The target is a cytoplasmic protein from Citricoccus, or possibly one domain of it.

Target sequence: MSQDPTETDGDLYATIFENEKVRVLEYRDTPGTRTHKHHHGDSLMVTLSDFQREITVAGSTRPVPLAANQVQWLPAQDHVGHNVGTTDTHVLFVELK

The binder is an antibody Fv, numbered sequentially along its heavy and light chains.

Starting design: VH: EVQLVESGGGLIQPGGSLRLSCAASGLNFSLERMHWVRQAPGKGLEWVSVLFLDIITYYADSVKGRFTISRNNSKNTLYLQMNSLRAEDTAIYYCARDYVNYFDSWGQGTLVTVSS VL: DIQMTQSPSSVSASVGDRVTITCRASQGRSYSYAWYQQKPGKAPQLLIYAASNLYSGVPPRFSGSGSGTDFTLTITSLQPEDFASYYCQQVGRLPKYTFGGGTKVEIK

Co-folded model of the target and the binder:
């Protein structure tokens, strides 16, 4: 069973660039959206909106409030995301291969 | 409310050029993934091109090298520069907004006729 | 590139009929499918996204389903406003988009 975000949550994740070294995903959602559990490889997350999310990893839930125009490292993980704020989530993930 | 309005269509001879425009409102235009989709008379829909973040572009093989998608964010306007036009480019051209792989907003279309 | 085969190309039906339209993709992506309705002289409109989700304002007589490479659009009780052309759509690995050839639903 695939845990690829474009297959588990293809209404939220779109591939916008890919070569042999990287894949770039665009992620968008609205307040209240919750994803399926999915796998990210090591990636950079680039925020395009202000948002407040909760991320659940291995049953543990943590708040992730971020401002637009931030770059953050996301180590490889399986997680569920939940938009608990009042604004859309809009981010890019630059996944390393 | 998202509104998309195309313009610039017309009759042109093979080998000619046209530039289509799509005026957009009701969205944060610079962050939207914008497309051109065309439909030849009596035929189905054919995706043409996409633009995101001003630098990420893809084209259908049938138009690659001849068409260029671009936009002016200060005018909220998407463009399609069409060069070396052929009879098979005759179609209604729609602009559309892509919300994560799905076209949820469409313009009314503008007709391009390529004929001698 | 994904190739999409849509069938039937046309169907004659009466108000109240059940209509089923199918699409087969050369490669399966479970959440990458959409269905559009297009009335004569009008732009297409989104009906179904992510294979089975109704877009806002779409009547519940429309439904989408499918798995792997085979996907269907069903209209359970055809209404006069449903006589139109219908297109399926999928996006490939690179963001190149492919539509099915279309299905025209006509009055019998």
């Amino acid at each position: 069973m695939s845990q690829d975000p474009t297959e588990t949550d293809g209404d939220l994740y779109a591939t916008i660039f890919e070569n042999e070294k990287v894949r770039v995903l665009e992620y968008r959602d609205t307040p209240g959206t919750r994803t399926h559990k999915h796998h990210h490889g090591d990636s950079l997350m680039v925020t395009l909106s202000d948002f407040q999310r909760e991320i659940t990893v291995a049953g543990s839930t943590r708040p992730v409030p971020l401002a637009a125009n931030q770059v953050q490292w996301l180590p490889a993980q399986d997680h569920v995301g939940h938009n608990v704020g009042t604004t859309d989530t809009h981010v890019l993930f630059v996944e390393l291969k | 409310e998202v509104q998309l309005v195309e313009s610039g269509g017309g009759l042109i001879q093979p080998g000619g050029s046209l530039r289509l425009s799509c005026a957009a409102s009701g969205l944060n235009f610079s962050l939207e993934r914008m497309h051109w989709v065309r439909q030849a008379p009596g035929k189905g829909l054919e995706w043409v091109s996409v633009l995101f973040l001003d630098i990420i572009t893809y084209y259908a093989d049938s138009v690659k090298g001849r068409f260029t998608i671009s936009r002016n964010n200060s005018k909220n306007t998407l463009y399609l520069q069409m060069n070396s036009l052929r009879a098979e480019d005759t179609a209604i051209y729609y602009c559309a907004r892509d919300y994560v792989n799905y076209f949820d907003s469409w313009g009314q279309g503008t007709l391009v006729t390529v004929s001698s | 590139d994904i190739q999409m085969t849509q069938s039937p190309s046309s169907v004659s039906a009466s108000v109240g009929d059940r209509v089923t339209i199918t699409c087969r993709a050369s490669q399966g992506r479970s959440y990458s499918y959409a269905w559009y309705q297009q009335k004569p002289g009008k732009a297409p409109q989104l009906l179904i996204y992510a294979a089975s989700n109704l877009y806002s304002g779409v009547p519940p007589r429309f439904s989408g389903s499918g798995s792997g490479t085979d996907f269907t659009l069903t209209i359970t009780s055809l209404q006069p406003e449903d006589f139109a052309s219908y297109y399926c759509q999928q996006v490939g690995r690179l963001p190149k988009y492919t539509f099915g050839g279309g299905t025209k639903v006509e009055i019998k």

The site spans strands bearing hydrophobic Ile16, Phe17 and Leu92 and charged Glu18, Glu26 and Arg28, plus a helix and loop from Thr6 to Leu12. Binder residues are always marked heavy or light; all others are the target's.

Every structure and outcome here is computed rather than measured. Each mutant is made from and compared with the reference, the best design so far, and its swaps carry forward only if it becomes the new reference.

## Mutant 1

Problem: Light Leu94, in CDR-L3, grazes Glu18. Is binding preserved with light L94T?

Solution: Yes, predicted binding is essentially preserved. Threonine finds no steady contact, and the salt bridge from light Arg93 to Glu18 disappears, suggesting that neither contact with Glu18 matters much here.

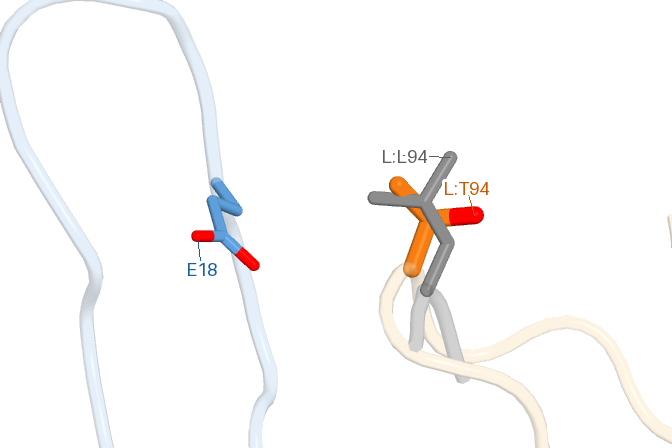
Light L94T near Glu18, with the old side chain gray, the new one orange and target residues blue. These views use one predicted model apiece and draw its polar contacts as dashes; the discussion ignores those that don't recur across predictions.

## Mutant 2

Problem: Heavy Glu32, in CDR-H1, forms a salt bridge with Arg28. How does heavy E32Y change binding?

Solution: It erodes predicted binding. The complex cannot be placed reliably, but a likely cause is that neutral tyrosine cannot balance the charge of Arg28.

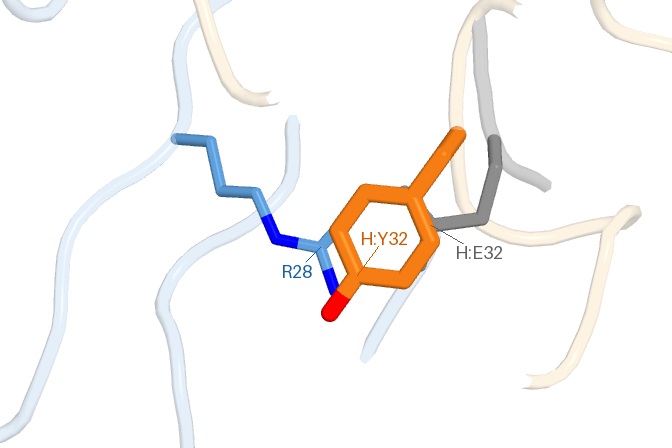
Heavy E32Y near Arg28.

## Mutant 3

Problem: Light Tyr31, in CDR-L1, rests against Glu7. Does light Y31H improve binding?

Solution: No, the prediction is roughly neutral. Histidine hydrogen-bonds to the Glu7 backbone and touches Gly10, apparently an even trade.

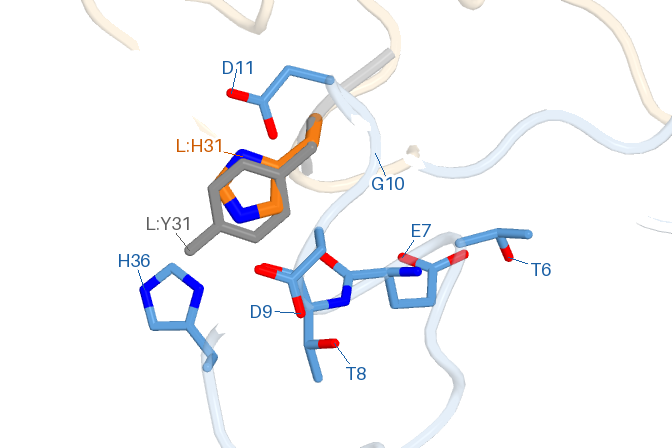
Light Y31H beside the target stretch from Thr6 to Asp11.

## Mutant 4

Problem: Light Y31F removes the hydroxyl from that same ring against Glu7. Which way does affinity shift?

Solution: Neither way; predicted affinity is about unchanged. Phenylalanine keeps the Glu7 contact, so the hydroxyl seems dispensable.

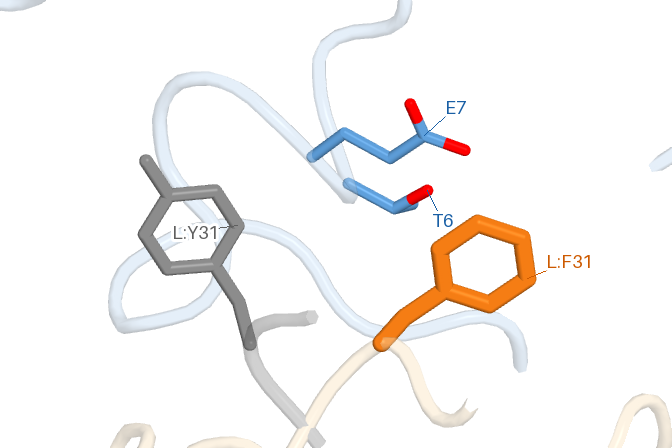
Light Y31F near Thr6 and Glu7, with the old binder laid onto the new pose.

## Mutant 5

Problem: Heavy Glu32 pairs with Arg28, while heavy Phe52, in CDR-H2, lies against Ile16, Glu26 and Leu92. Say whether heavy E32Y/F52H raises binding.

Solution: It doesn't; predicted binding falls sharply. No dependable pose emerges. E32Y already hurts alone, and polar histidine probably adds to the damage by suiting the hydrophobic patch poorly.

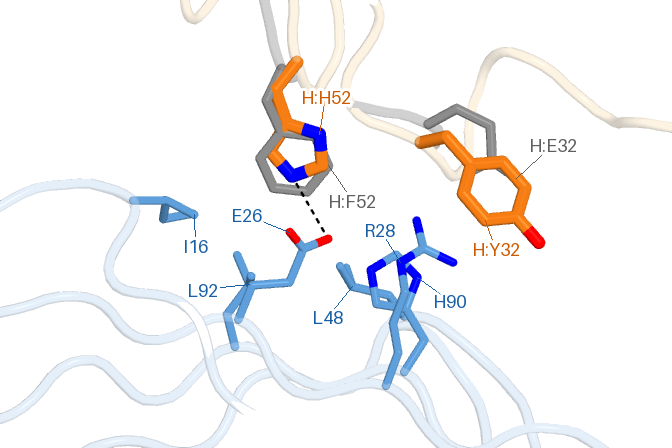
Heavy E32Y/F52H near Ile16, Glu26, Arg28 and Leu92.

## Mutant 6

Problem: Heavy Tyr102, in CDR-H3, hydrogen-bonds to the Gly10 backbone and leans on Asp11; light Tyr31 touches Glu7. Is binding preserved with heavy Y102R/light Y31S?

Solution: Preserved and greatly improved in the prediction, making this the new reference. Heavy Arg102 hydrogen-bonds to the Asp11 backbone, while light Ser31 bonds to the Thr6 backbone and touches Gly10. Positive charge may suit this acidic stretch, and a small serine may fit closer, but neither swap is tested alone.

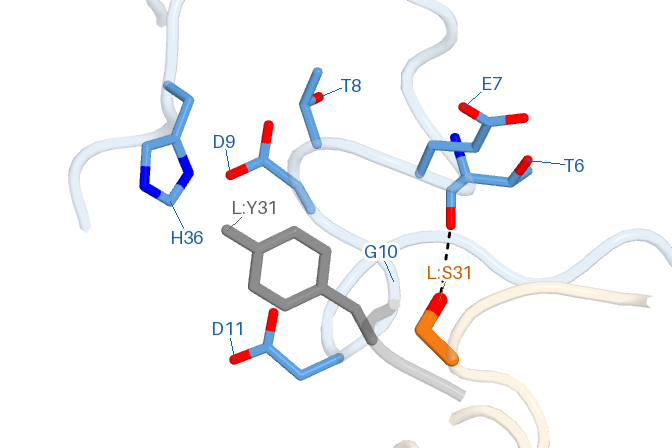
Light Y31S near Thr6, Glu7, Gly10 and Asp11.

## Mutant 7

Problem: Heavy Phe52 meets Ile16, Glu26 and Leu92, and light Tyr49, in the framework, meets Asp11. Explain briefly how heavy F52M/light Y49D changes binding.

Solution: It severely erodes modelled binding. Methionine keeps only Ile16, and the new aspartate scarcely reaches Asp11. Lost aromatic packing and repulsion between acids could both contribute, even though neighbouring residues pick up contacts.

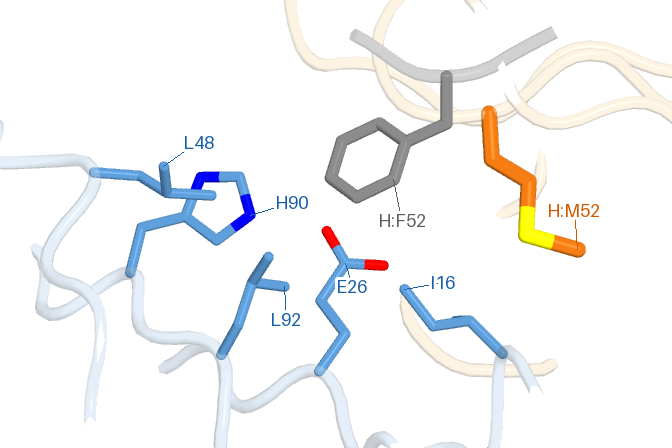
Heavy F52M near Ile16, Glu26 and Leu92.

## Mutant 8

Problem: In CDR-H1, heavy Leu31 brushes Arg28, Leu48 and His90, and heavy Arg33 forms a salt bridge with Glu26. Does heavy L31F/R33Y improve binding?

Solution: No, it makes predicted binding much worse. There is no trustworthy pose to inspect. Losing the salt bridge is a plausible cause, though the bulkier phenylalanine may share the blame.

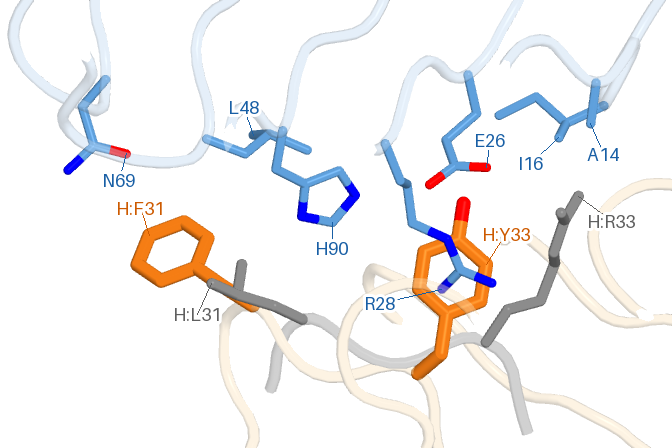
Heavy L31F/R33Y near Glu26, Arg28, Leu48 and His90.

## Mutant 9

Problem: In the current reference, light Leu94 still only skims Glu18. Predict how light L94T shifts affinity in this setting.

Solution: In neither direction; computed affinity stays about level. Threonine again has no lasting contact, and there is probably little to lose.

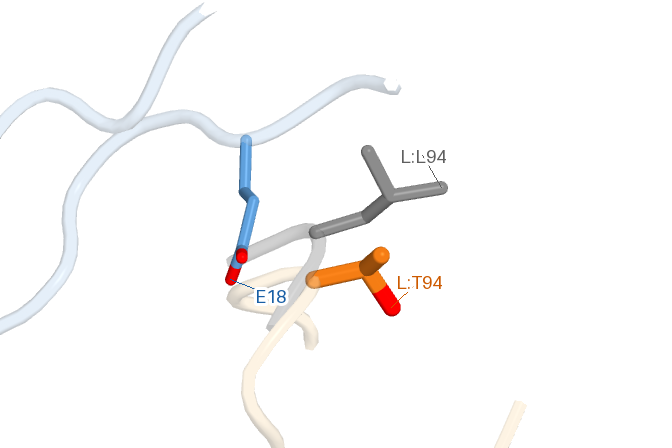
Light L94T beside Glu18.

## Mutant 10

Problem: Heavy Thr57, in CDR-H2, has no steady target contact; light Arg93, in CDR-L3, lies against Glu18 and forms a salt bridge with it. Say whether heavy T57I/light R93S raises binding.

Solution: It does in the prediction, and this becomes the reference. Neither new residue holds onto the target, and light Pro95 loses its Ile16 contact. The contacts do not explain the gain.

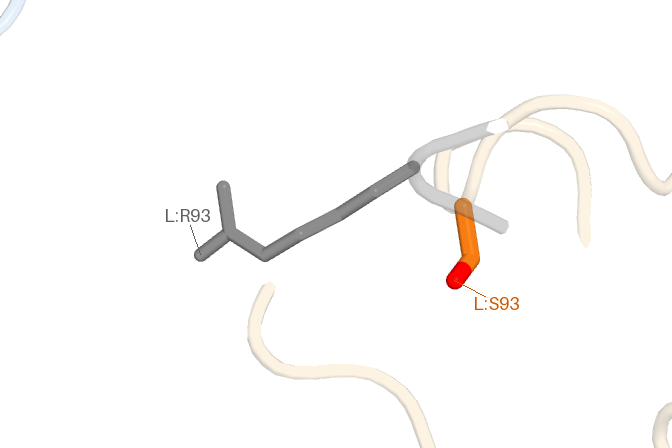
Light R93S, with the old binder laid onto the new pose and no target residue close enough to draw.

## Mutant 11

Problem: Light Leu94 now nestles against Thr15, Ile16 and Phe17. Is binding preserved with light L94D?

Solution: No, predicted binding is reduced. Aspartate makes no stable contact, and heavy Tyr58 loses its hydrogen bond to the Ile16 backbone. An acid probably fits poorly on this largely hydrophobic surface beside Glu18.

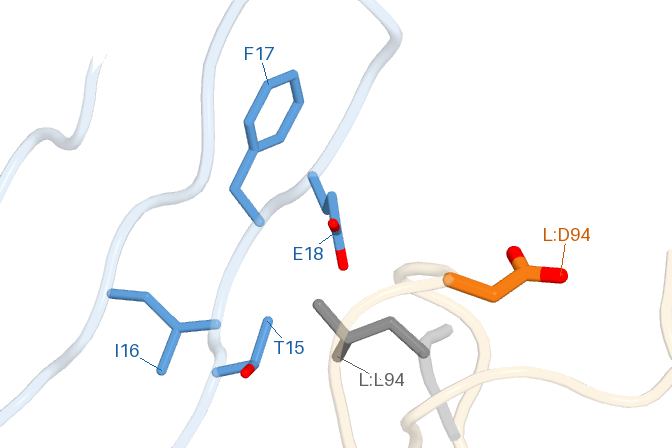
Light L94D near Thr15, Ile16, Phe17 and Glu18.

## Mutant 12

Problem: Heavy Ile56, in CDR-H2, just reaches Ile16. How does heavy I56F change binding?

Solution: It boosts predicted binding, giving a new reference. Phenylalanine covers Ile16 and Phe17, heavy Phe52 gains His90, and light Pro95 regains Ile16. The larger ring likely buries hydrophobic surface that isoleucine cannot reach.

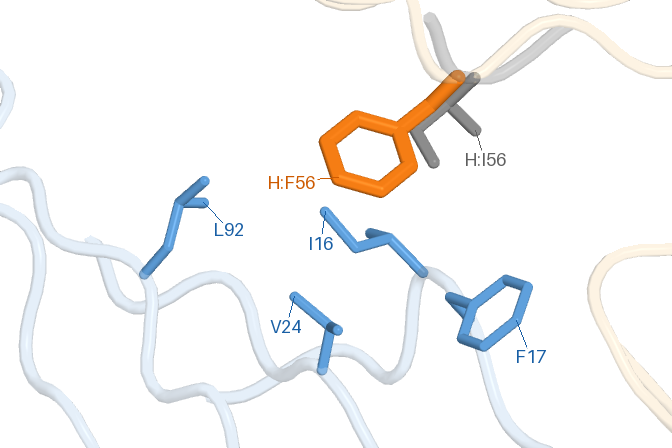
Heavy I56F near Ile16, Phe17, Val24 and Leu92.

## Mutant 13

Problem: Light Arg29, in CDR-L1, makes glancing contact with Thr15. Does light R29L improve binding?

Solution: No, it is predicted to be roughly neutral. Leucine finds no steady partner, suggesting a peripheral position.

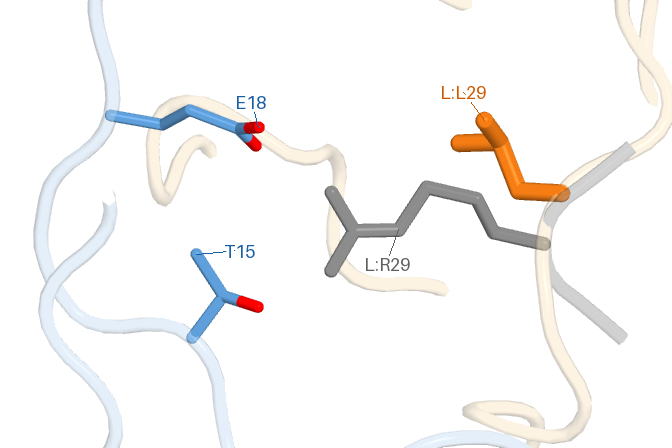
Light R29L near Thr15 and Glu18.

## Mutant 14

Problem: In CDR-H2, heavy Phe52 contacts Ile16, Glu26, His90 and Leu92, and heavy Tyr58 hydrogen-bonds to the Ile16 backbone. Which way does heavy F52I/Y58N shift affinity?

Solution: Downward; predicted affinity drops steeply. Isoleucine retains only Ile16 and asparagine loses hold of the target, although heavy Leu53 picks up Leu48 and Leu92. Both replacements may be too short, but their effects cannot be separated.

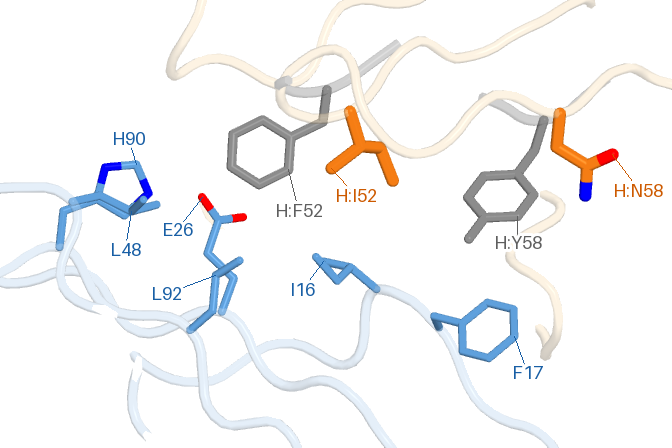
Heavy F52I/Y58N near Ile16, Glu26, His90 and Leu92.

## Mutant 15

Problem: Heavy Arg33 pairs with Glu26, which heavy Phe52 touches along with Ile16, His90 and Leu92. Say whether heavy R33E/F52I raises binding.

Solution: It doesn't; it greatly lowers predicted binding. The pose is uncertain. The new glutamate would be expected to repel Glu26, and losing the ring may compound the harm.

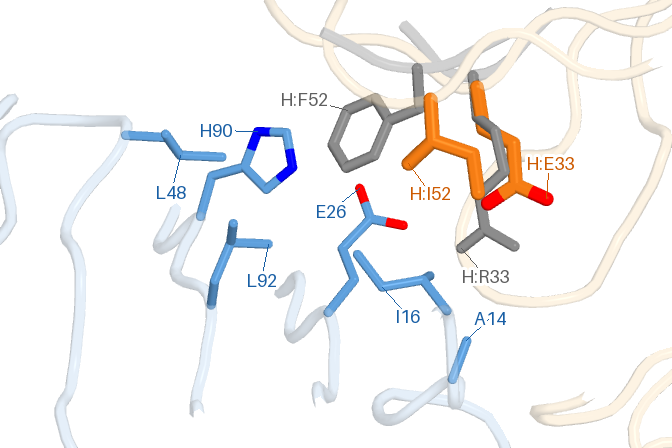
Heavy R33E/F52I laid onto the earlier design's pose, near Ile16, Glu26, His90 and Leu92.

## Mutant 16

Problem: Heavy Leu31 lightly touches Arg28, Leu48 and His90, while heavy Tyr58 bonds to the Ile16 backbone. Is binding preserved with heavy L31P/Y58Q?

Solution: No, modelled binding is reduced. Proline still grazes Arg28 and His90, but glutamine makes no steady contact, and light Ser31 loses its bond to Thr6. The missing hydrogen bonds may be responsible, or proline may distort its loop.

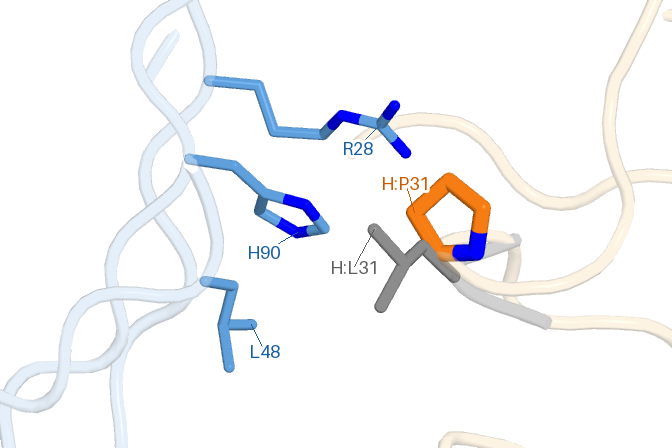
Heavy L31P near Arg28, Leu48 and His90.

## What the target wants

The best design is mutant 12, carrying heavy I56F/T57I/Y102R and light Y31S/R93S. It is predicted to bind far better than the start, with a confidently modelled interface.

Final design: VH: EVQLVESGGGLIQPGGSLRLSCAASGLNFSLERMHWVRQAPGKGLEWVSVLFLDIFIYYADSVKGRFTISRNNSKNTLYLQMNSLRAEDTAIYYCARDYVNRFDSWGQGTLVTVSS VL: DIQMTQSPSSVSASVGDRVTITCRASQGRSSSYAWYQQKPGKAPQLLIYAASNLYSGVPPRFSGSGSGTDFTLTITSLQPEDFASYYCQQVGSLPKYTFGGGTKVEIK

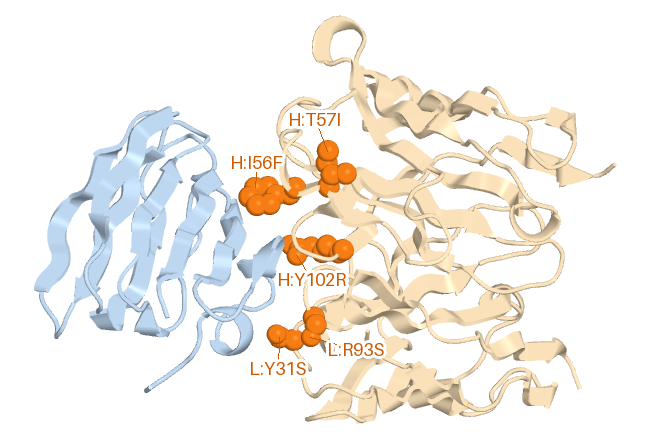
The final complex, with the target pale blue, the binder pale orange and side chains that differ from the start as orange spheres.

The predictions favor aromatic cover for the patch around Ile16, Phe17 and Leu92. Heavy Phe52 and heavy Phe56 supply it, heavy Tyr58 reaches the Ile16 backbone, and light Leu94 and light Pro95 add nonpolar contact. They also favor opposite charges along the strand, with heavy Glu32 facing Arg28 and heavy Arg33 facing Glu26. Heavy Tyr99 and heavy Val100 also lie against Arg28, though no swap tests them.

At the acidic helix and loop, the favored pair is basic heavy Arg102 and small, polar light Ser31, both bonding to backbone, with light Tyr49 beside Asp11. A salt bridge to Glu18 appears unnecessary.

The predictions argue against aspartate at light 94 and tyrosine at heavy 32. They also disfavor every mutant that replaces heavy Leu31, heavy Arg33, heavy Phe52, heavy Tyr58 or light Tyr49, although that evidence comes entirely from paired swaps.